# A minibinder against a lysine-rich face of a DUF2000 protein

The target is a DUF2000 domain-containing protein from Enterobacterales, and its binding site is crowded with lysines around a stretch of exposed backbone. Lysine is an awkward partner: its hydrocarbon stem is flexible, and its charged tip is already well served by water. A binder has to repay the cost of holding such side chains still and displacing that water.

The structures and binding outcomes here are all computational predictions, not experimental measurements.

Target sequence: MYEDNEKKLYVILNRNHEVSTLMNAACHLSSGITVCAEGNVFDVYQNASSGLKANLSHYPVVVLQAKNSSQLATATQKANEAGITYNFFTSTMLSHSAEQQISDTLNTELDKLDFIAIALFGDSEALKPITKKFSVYK

Starting minibinder, 89 residues: GLEEFSGYSDSETSDILYNMVLAGAQAGDEDLALYALILLIELYNQMDGDLDDPQDIYAYIESHFNEWGASEDFKDAIIEKYFEYAANQ

Backbone model:
């Protein structure tokens, strides 16, 4: 549906991290951004013979790559300043306990955070100035 | 070249150039698309060196031209012409 492209969910991955780490981060980001992604819609898919149901995002999910953490930090700050819904995932979120993860994330200076991945959700035109420099993750 | 945009910030210049590449692709105008693309890559490299590796430049062109639905022939022509330009610098 072409008109279904008016909004997008972008997941932007720091290509310097291993795929397994990036997959984990992407799952966390996509799940977590749903809490605050106003205007997002989920469609129910059902298999008639079995009754099995799935919920999939109505709007496209696009996975991009960034060269480094700094690009992700900049993209996150731009989204925050523009009022665009965002989520972020940093290496401080990979420690042993949730309490340590929360404390380290809170107390680490922005320029010392290692951004693994971020997610952005919103109007495709509002996102373009932020996302246009990135390429699709290969 | 980029001196034409001296009255704009780097952010504003990148938006203009990006939209010019898109407009060239939509119109099938290889000259416009190539001109704007050369400047856009040059600008990104002056800002943070993002697109200095040929593999990264190739991925950038592929990603955005595919997103815009450009024909394979148009995309291939732009890729060929860009790297021919780059080889002569």
């Amino acid at each position: 549906m072409y008109e279904d492209n008016e909004k997008k969910l972008y997941v932007i991955l720091n290509r310097n991290h291993e795929v397994s780490t990036l997959m984990n981060a992407a799952c966390h980001l996509s799940s977590g951004i749903t809490v605050c992604a106003e205007g997002n819609v989920f469609d129910v898919y059902q298999n008639a013979s079995s009754g099995l149901k799935a919920n999939l995002s109505h709007y496209p999910v696009v996975v991009l790559q960034a060269k480094n953490s700094s690009q992700l930090a900049t993209a996150t700050q731009k989204a925050n300043e523009a009022g665009i819904t965002y989520n972020f995932f940093t290496s401080t979120m990979l420690s042993h306990s949730a309490e340590q993860q929360i404390s380290d994330t809170l107390n680490t200076e922005l320029d010392k955070l290692d951004f693994i991945a971020i997610a952005l959700f919103g109007d495709s035109e509002a996102l373009k100035p932020i996302t246009k420099k990135f390429s699709v993750y290969k | 070249g980029l001196e034409e945009f001296s009255g704009y910030s780097d952010s504003e210049t990148s938006d203009i150039l990006y939209n010019m590449v898109l407009a060239g692709a939509q119109a099938g105008d290889e000259d416009l698309a190539l001109y704007a693309l050369i400047l856009l890559i040059e600008l990104y490299n002056q800002m943070d060196g993002d697109l200095d590796d040929p593999q990264d430049i190739y991925a950038y062109i592929e990603s955005h031209f595919n997103e815009w639905g450009a024909s394979e022939d148009f995309k291939d022509a732009i890729i060929e012409k860009y790297f021919e330009y780059a080889a002569n610098q």

Each variant is built on the running best and compared with it.

## Helix 3 and the loop before it

A59D, in binder helix 3, ranks higher than the start and becomes the running best. The alanine only grazes target S135, and the aspartate only grazes target Q65 and S135, so direct contacts do not explain the gain. The added negative charge may suit the positive surroundings.

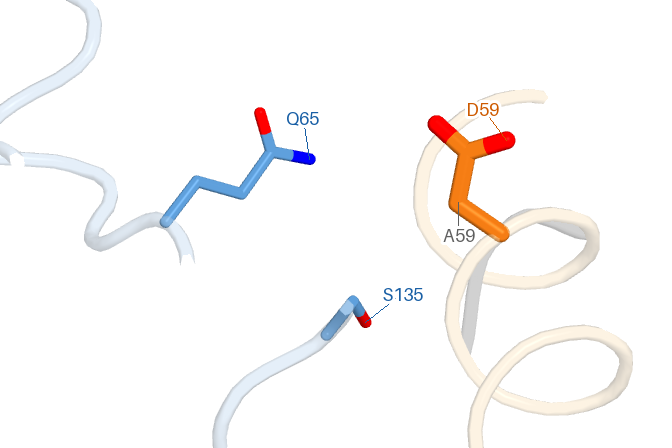
A59D beside target Q65 and S135, with the old side chain in gray, the new one in orange and target residues in blue. Each close-up shows one of several predicted models, with close polar atoms joined by dashes; a bond that most other predictions lack is treated as absent in the text.

E67W, further along helix 3, is predicted to be harmful and is dropped. The glutamate forms a salt bridge with target K8, whereas tryptophan rests against target V62. The new nonpolar contact apparently cannot replace the charge pair.

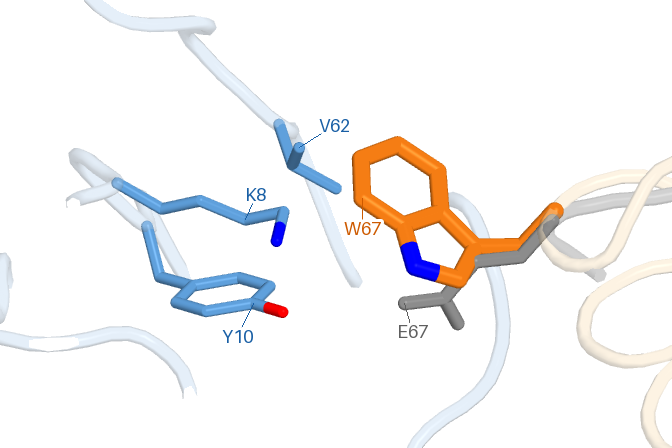
E67W with target K8, Y10 and V62.

Combining D48W in the binder loop with D59L in helix 3 ranks lower. W48 lies against target K133 but gives up the salt bridge to it, while L59 settles against target S135 and K138. Contacts shift elsewhere too: binder D56 gains a salt bridge to target K67, and binder E62 loses its bridge to target K138. Both changes remove an acid, and their effects cannot be separated.

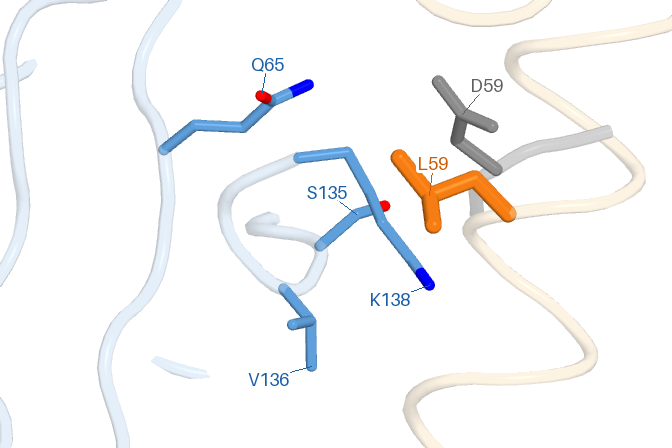
D59L with target Q65, S135, V136 and K138.

H64K, in helix 3, ranks lower. Like the histidine, the lysine hydrogen-bonds to the backbone of target K132 and F134 and leans on K132. However, nearby binder E67 loses its salt bridge with target K8. That loss, or an extra positive charge among the target's lysines, may account for the decline.

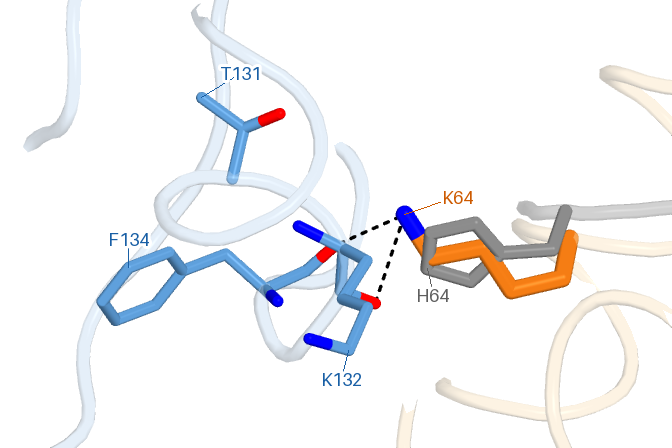
H64K with target T131, K132 and F134.

## Helix 1 and the contacts around target K133

D15Y in helix 1, together with D48W in the loop, is predicted to be very harmful. The original aspartates pair with target K132 and K133, respectively. The variant cannot be placed reliably on the target, so its contacts are unknown, though losing those neighbouring anchors is a plausible cause.

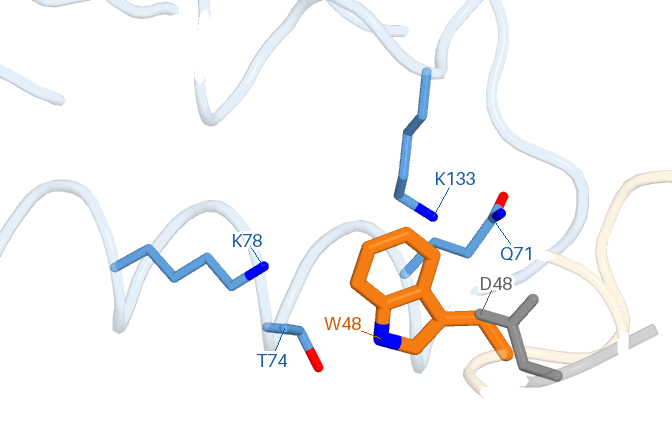
D48W with target Q71, T74, K78 and K133.

S11D, in helix 1, is predicted to be helpful and joins A59D in the running best. The serine has no consistent partner, but aspartate forms a salt bridge with target K78. Binder N19 also gains a hydrogen bond to target K128. The likely benefit is that an idle position now engages a lysine.

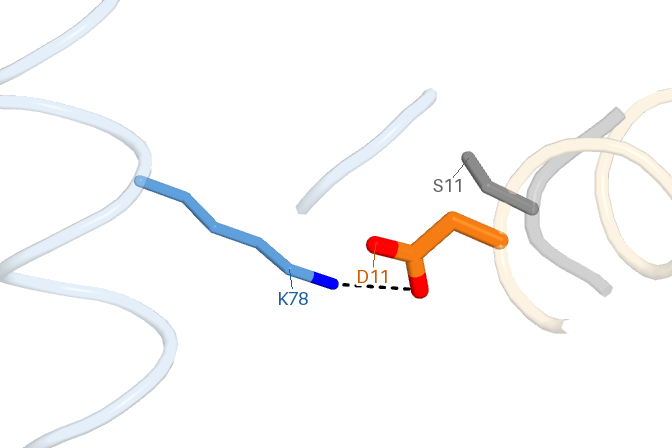
S11D with target K78.

A variant carrying Y44F in helix 2 and E67K in helix 3 ranks far lower. Beforehand, the tyrosine lies against target K133 and the glutamate pairs with target K8. Afterwards, no dependable bound arrangement emerges. Reversing the charge opposite a lysine could be repulsive, but the missing tyrosine hydroxyl may also matter.

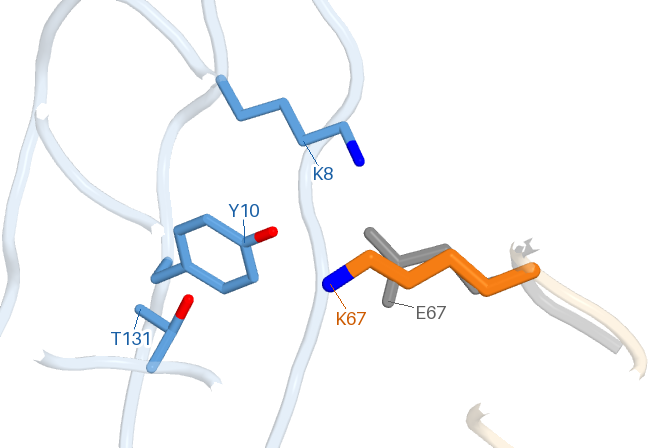
E67K, with the variant laid onto the earlier design's pose, near target K8, Y10 and T131.

D48A, alone in the loop, is predicted to be harmful. In the running best, D48 hydrogen-bonds to target Q71 as well as pairing with target K133, and alanine holds neither. Binder D52 gains a salt bridge to target K67, while binder N19 loses its hydrogen bond. The carboxylate at position 48 appears to matter in its own right.

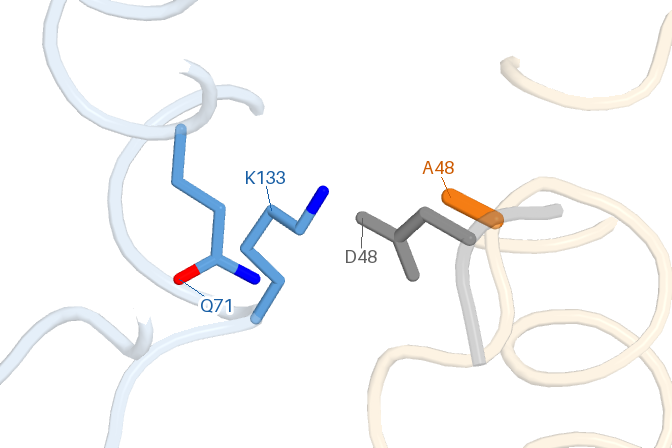
D48A with target Q71 and K133.

## Around target K128, K138 and K78

L22F, in helix 1, is predicted to be harmless, ranking about level, and is not carried forward. Leucine only brushes target K128, and phenylalanine finds no lasting contact, so there seems little to lose. The hydrogen bond from binder N19 disappears here too, which suggests that it contributes little.

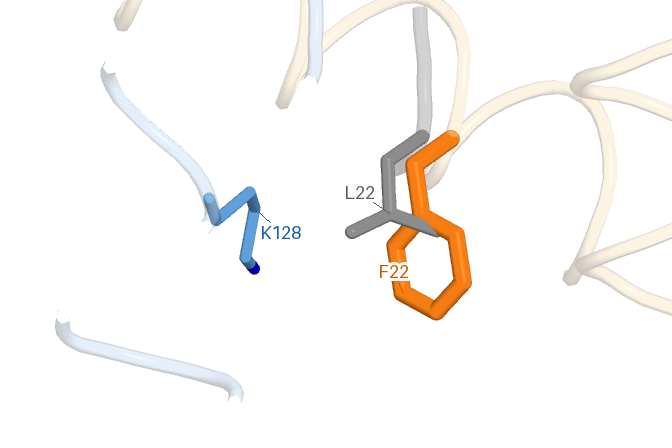
L22F with target K128.

With D59F in helix 3, the design ranks far lower. In the current model of the running best, D59 lies against target K138 and forms a salt bridge with it. Phenylalanine merely skims target S135, and the binder's N19 bond is lost. The ring seems to surrender a charge pair without finding useful packing.

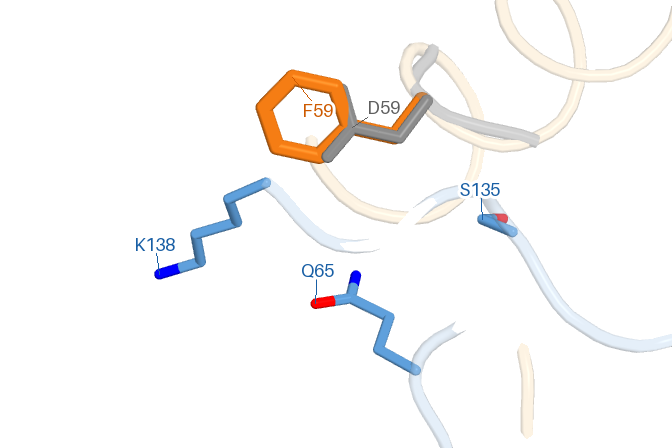
D59F with target Q65, S135 and K138.

D11N, in helix 1, is predicted to be very harmful. The salt bridge to target K78 fades to a glancing contact, and binder N19 again lets go of target K128. Asparagine is nearly the shape of aspartate but neutral, which points to charge as the valuable property here.

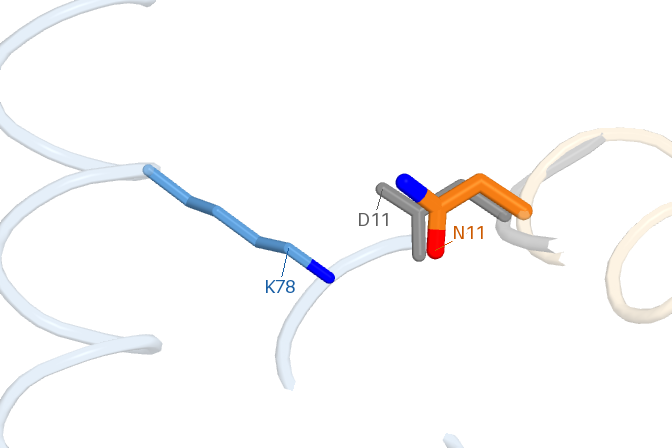
D11N with target K78.

## The binder loop and helix 1

G49Q, in the loop, ranks lower. The glycine's backbone hydrogen bond to target K67 gives way to a glutamine that bonds to target Q71 and rests on target K133. Meanwhile binder D48 and D50 lose their salt bridges to K133, and D50 trades its bond to Q71 for packing against target K67. The new side chain seems to displace more useful contacts than it makes.

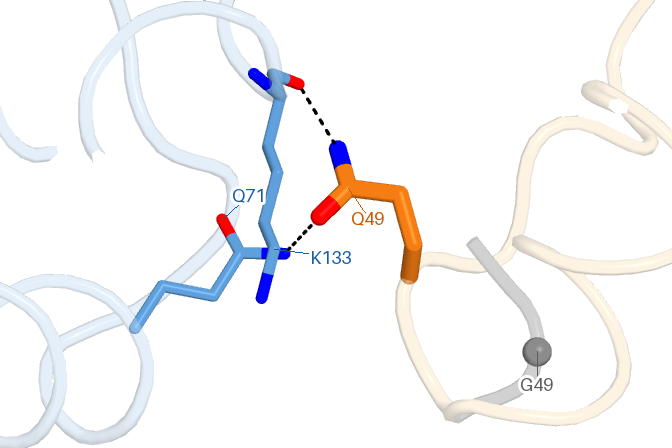
G49Q, with the old binder laid onto the new pose, near target Q71 and K133.

Together, D11Q and D15E in helix 1 rank far lower. Q11 offers target K78 a hydrogen bond in place of a salt bridge. E15 keeps its charge but only lies against target K132, perhaps because the extra methylene misplaces the carboxylate. Binder Y18 and N19 also lose hold of target K128. Either change, or both, could be responsible.

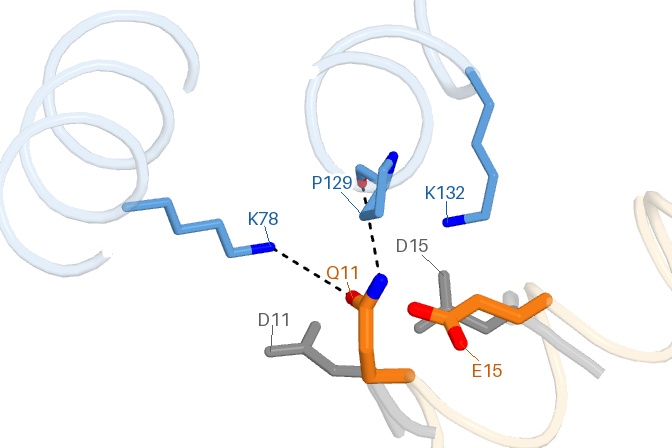
D11Q and D15E with target K78, P129 and K132.

L22E in helix 1 with D50A in the loop ranks higher, and both enter the running best. E22 turns a marginal contact with target K128 into a salt bridge. A50 gives up the hydrogen bond to target Q71 and the bridge to target K133, although binder D48 still serves both. Binder D52 gains a bridge to target K67, and binder Y60 loses a backbone hydrogen bond to target S135. Spreading the acids over more lysines may be the advantage, but neither change is tested alone.

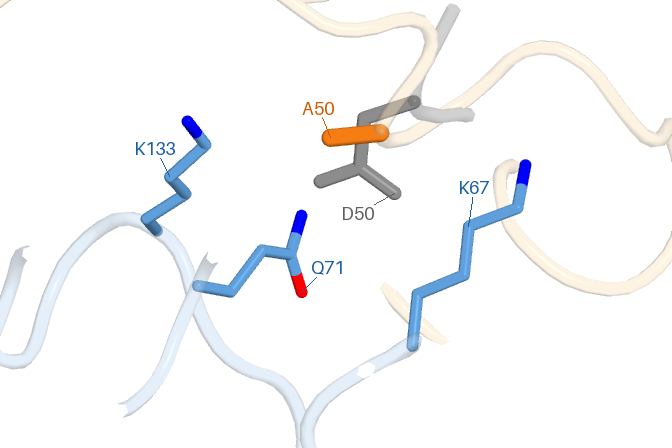
D50A with target K67, Q71 and K133.

D48E, in the loop, is predicted to be harmful. Glutamate keeps the salt bridge to target K133 but not the hydrogen bond to target Q71. Since the charge is unchanged, the shorter aspartate probably fits better between these partners.

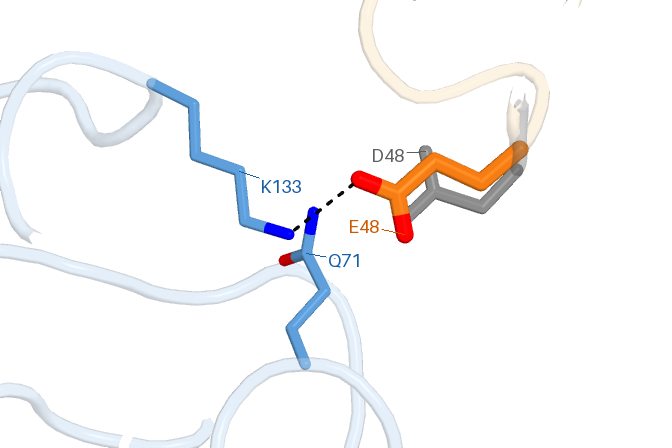
D48E with target Q71 and K133.

The helix 1 pair S14L and Y18Q ranks far lower. In the running best, S14 hydrogen-bonds to target K132, and the Y18 ring lies along target K128 and K132. The variant's placement is too uncertain to read contacts from. Removing the serine hydroxyl and the ring together may leave those lysines poorly held.

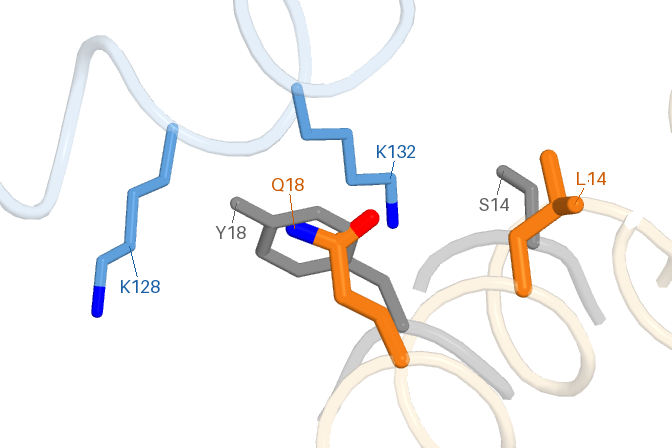
S14L and Y18Q with target K128 and K132.

D15W in helix 1 plus D48T in the loop is predicted to be very harmful. Tryptophan covers target K128, P129 and K132, but the salt bridge to K132 is gone and binder Y18 no longer rests on K128. Threonine keeps neither target Q71 nor K133. The added bulk apparently fails to repay the combined losses.

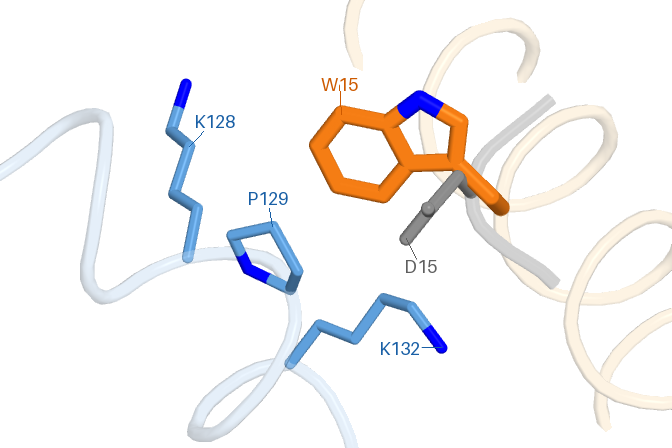
D15W with target K128, P129 and K132.

## The whole interface

The overall best carries S11D, L22E, D50A and A59D. It ranks far higher than the start, and its interface is modelled with confidence.

Final sequence: GLEEFSGYSDDETSDILYNMVEAGAQAGDEDLALYALILLIELYNQMDGALDDPQDIYDYIESHFNEWGASEDFKDAIIEKYFEYAANQ

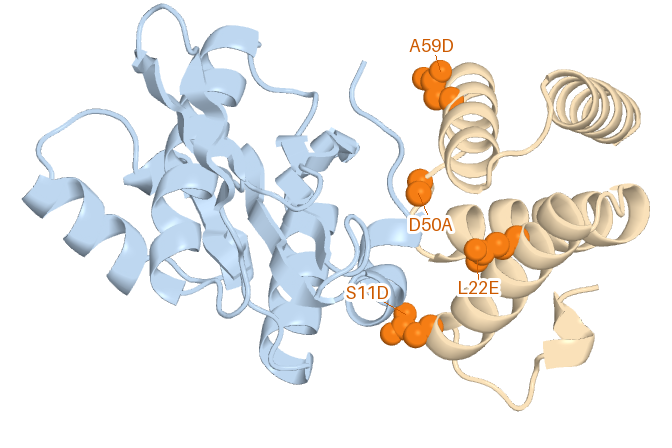
The final complex, with the target in pale blue, the binder in pale orange and the side chains changed from the start as orange spheres.

The predictions favor a binder whose acids each face a basic residue on the target. On helix 1, D11, D15 and E22 meet target K78, K132 and K128. In the loop, D48 and D52 meet target K133 and K67. On helix 3, D56, D59 and E67 meet target R15, K138 and K8. Single changes support acids most directly at binder positions 11, 48, 59 and 67, with aspartate preferred over glutamate at 48.

Among these charges, the favored design lays binder Y18, Y44 and Y60 against the target's lysines and bonds binder S14 to target K132. Binder Y60, S63 and H64 hydrogen-bond to the exposed target backbone, while binder G49 appears to leave room for its loop neighbours. Of this group, only H64 and G49 are tested alone.

The predictions disfavor adding lysine to the binding face, crowding the loop, and trading a paired acid for a neutral or bulky side chain. The exception is binder D50, whose removal is tolerated alongside L22E, with D48 still covering its partners.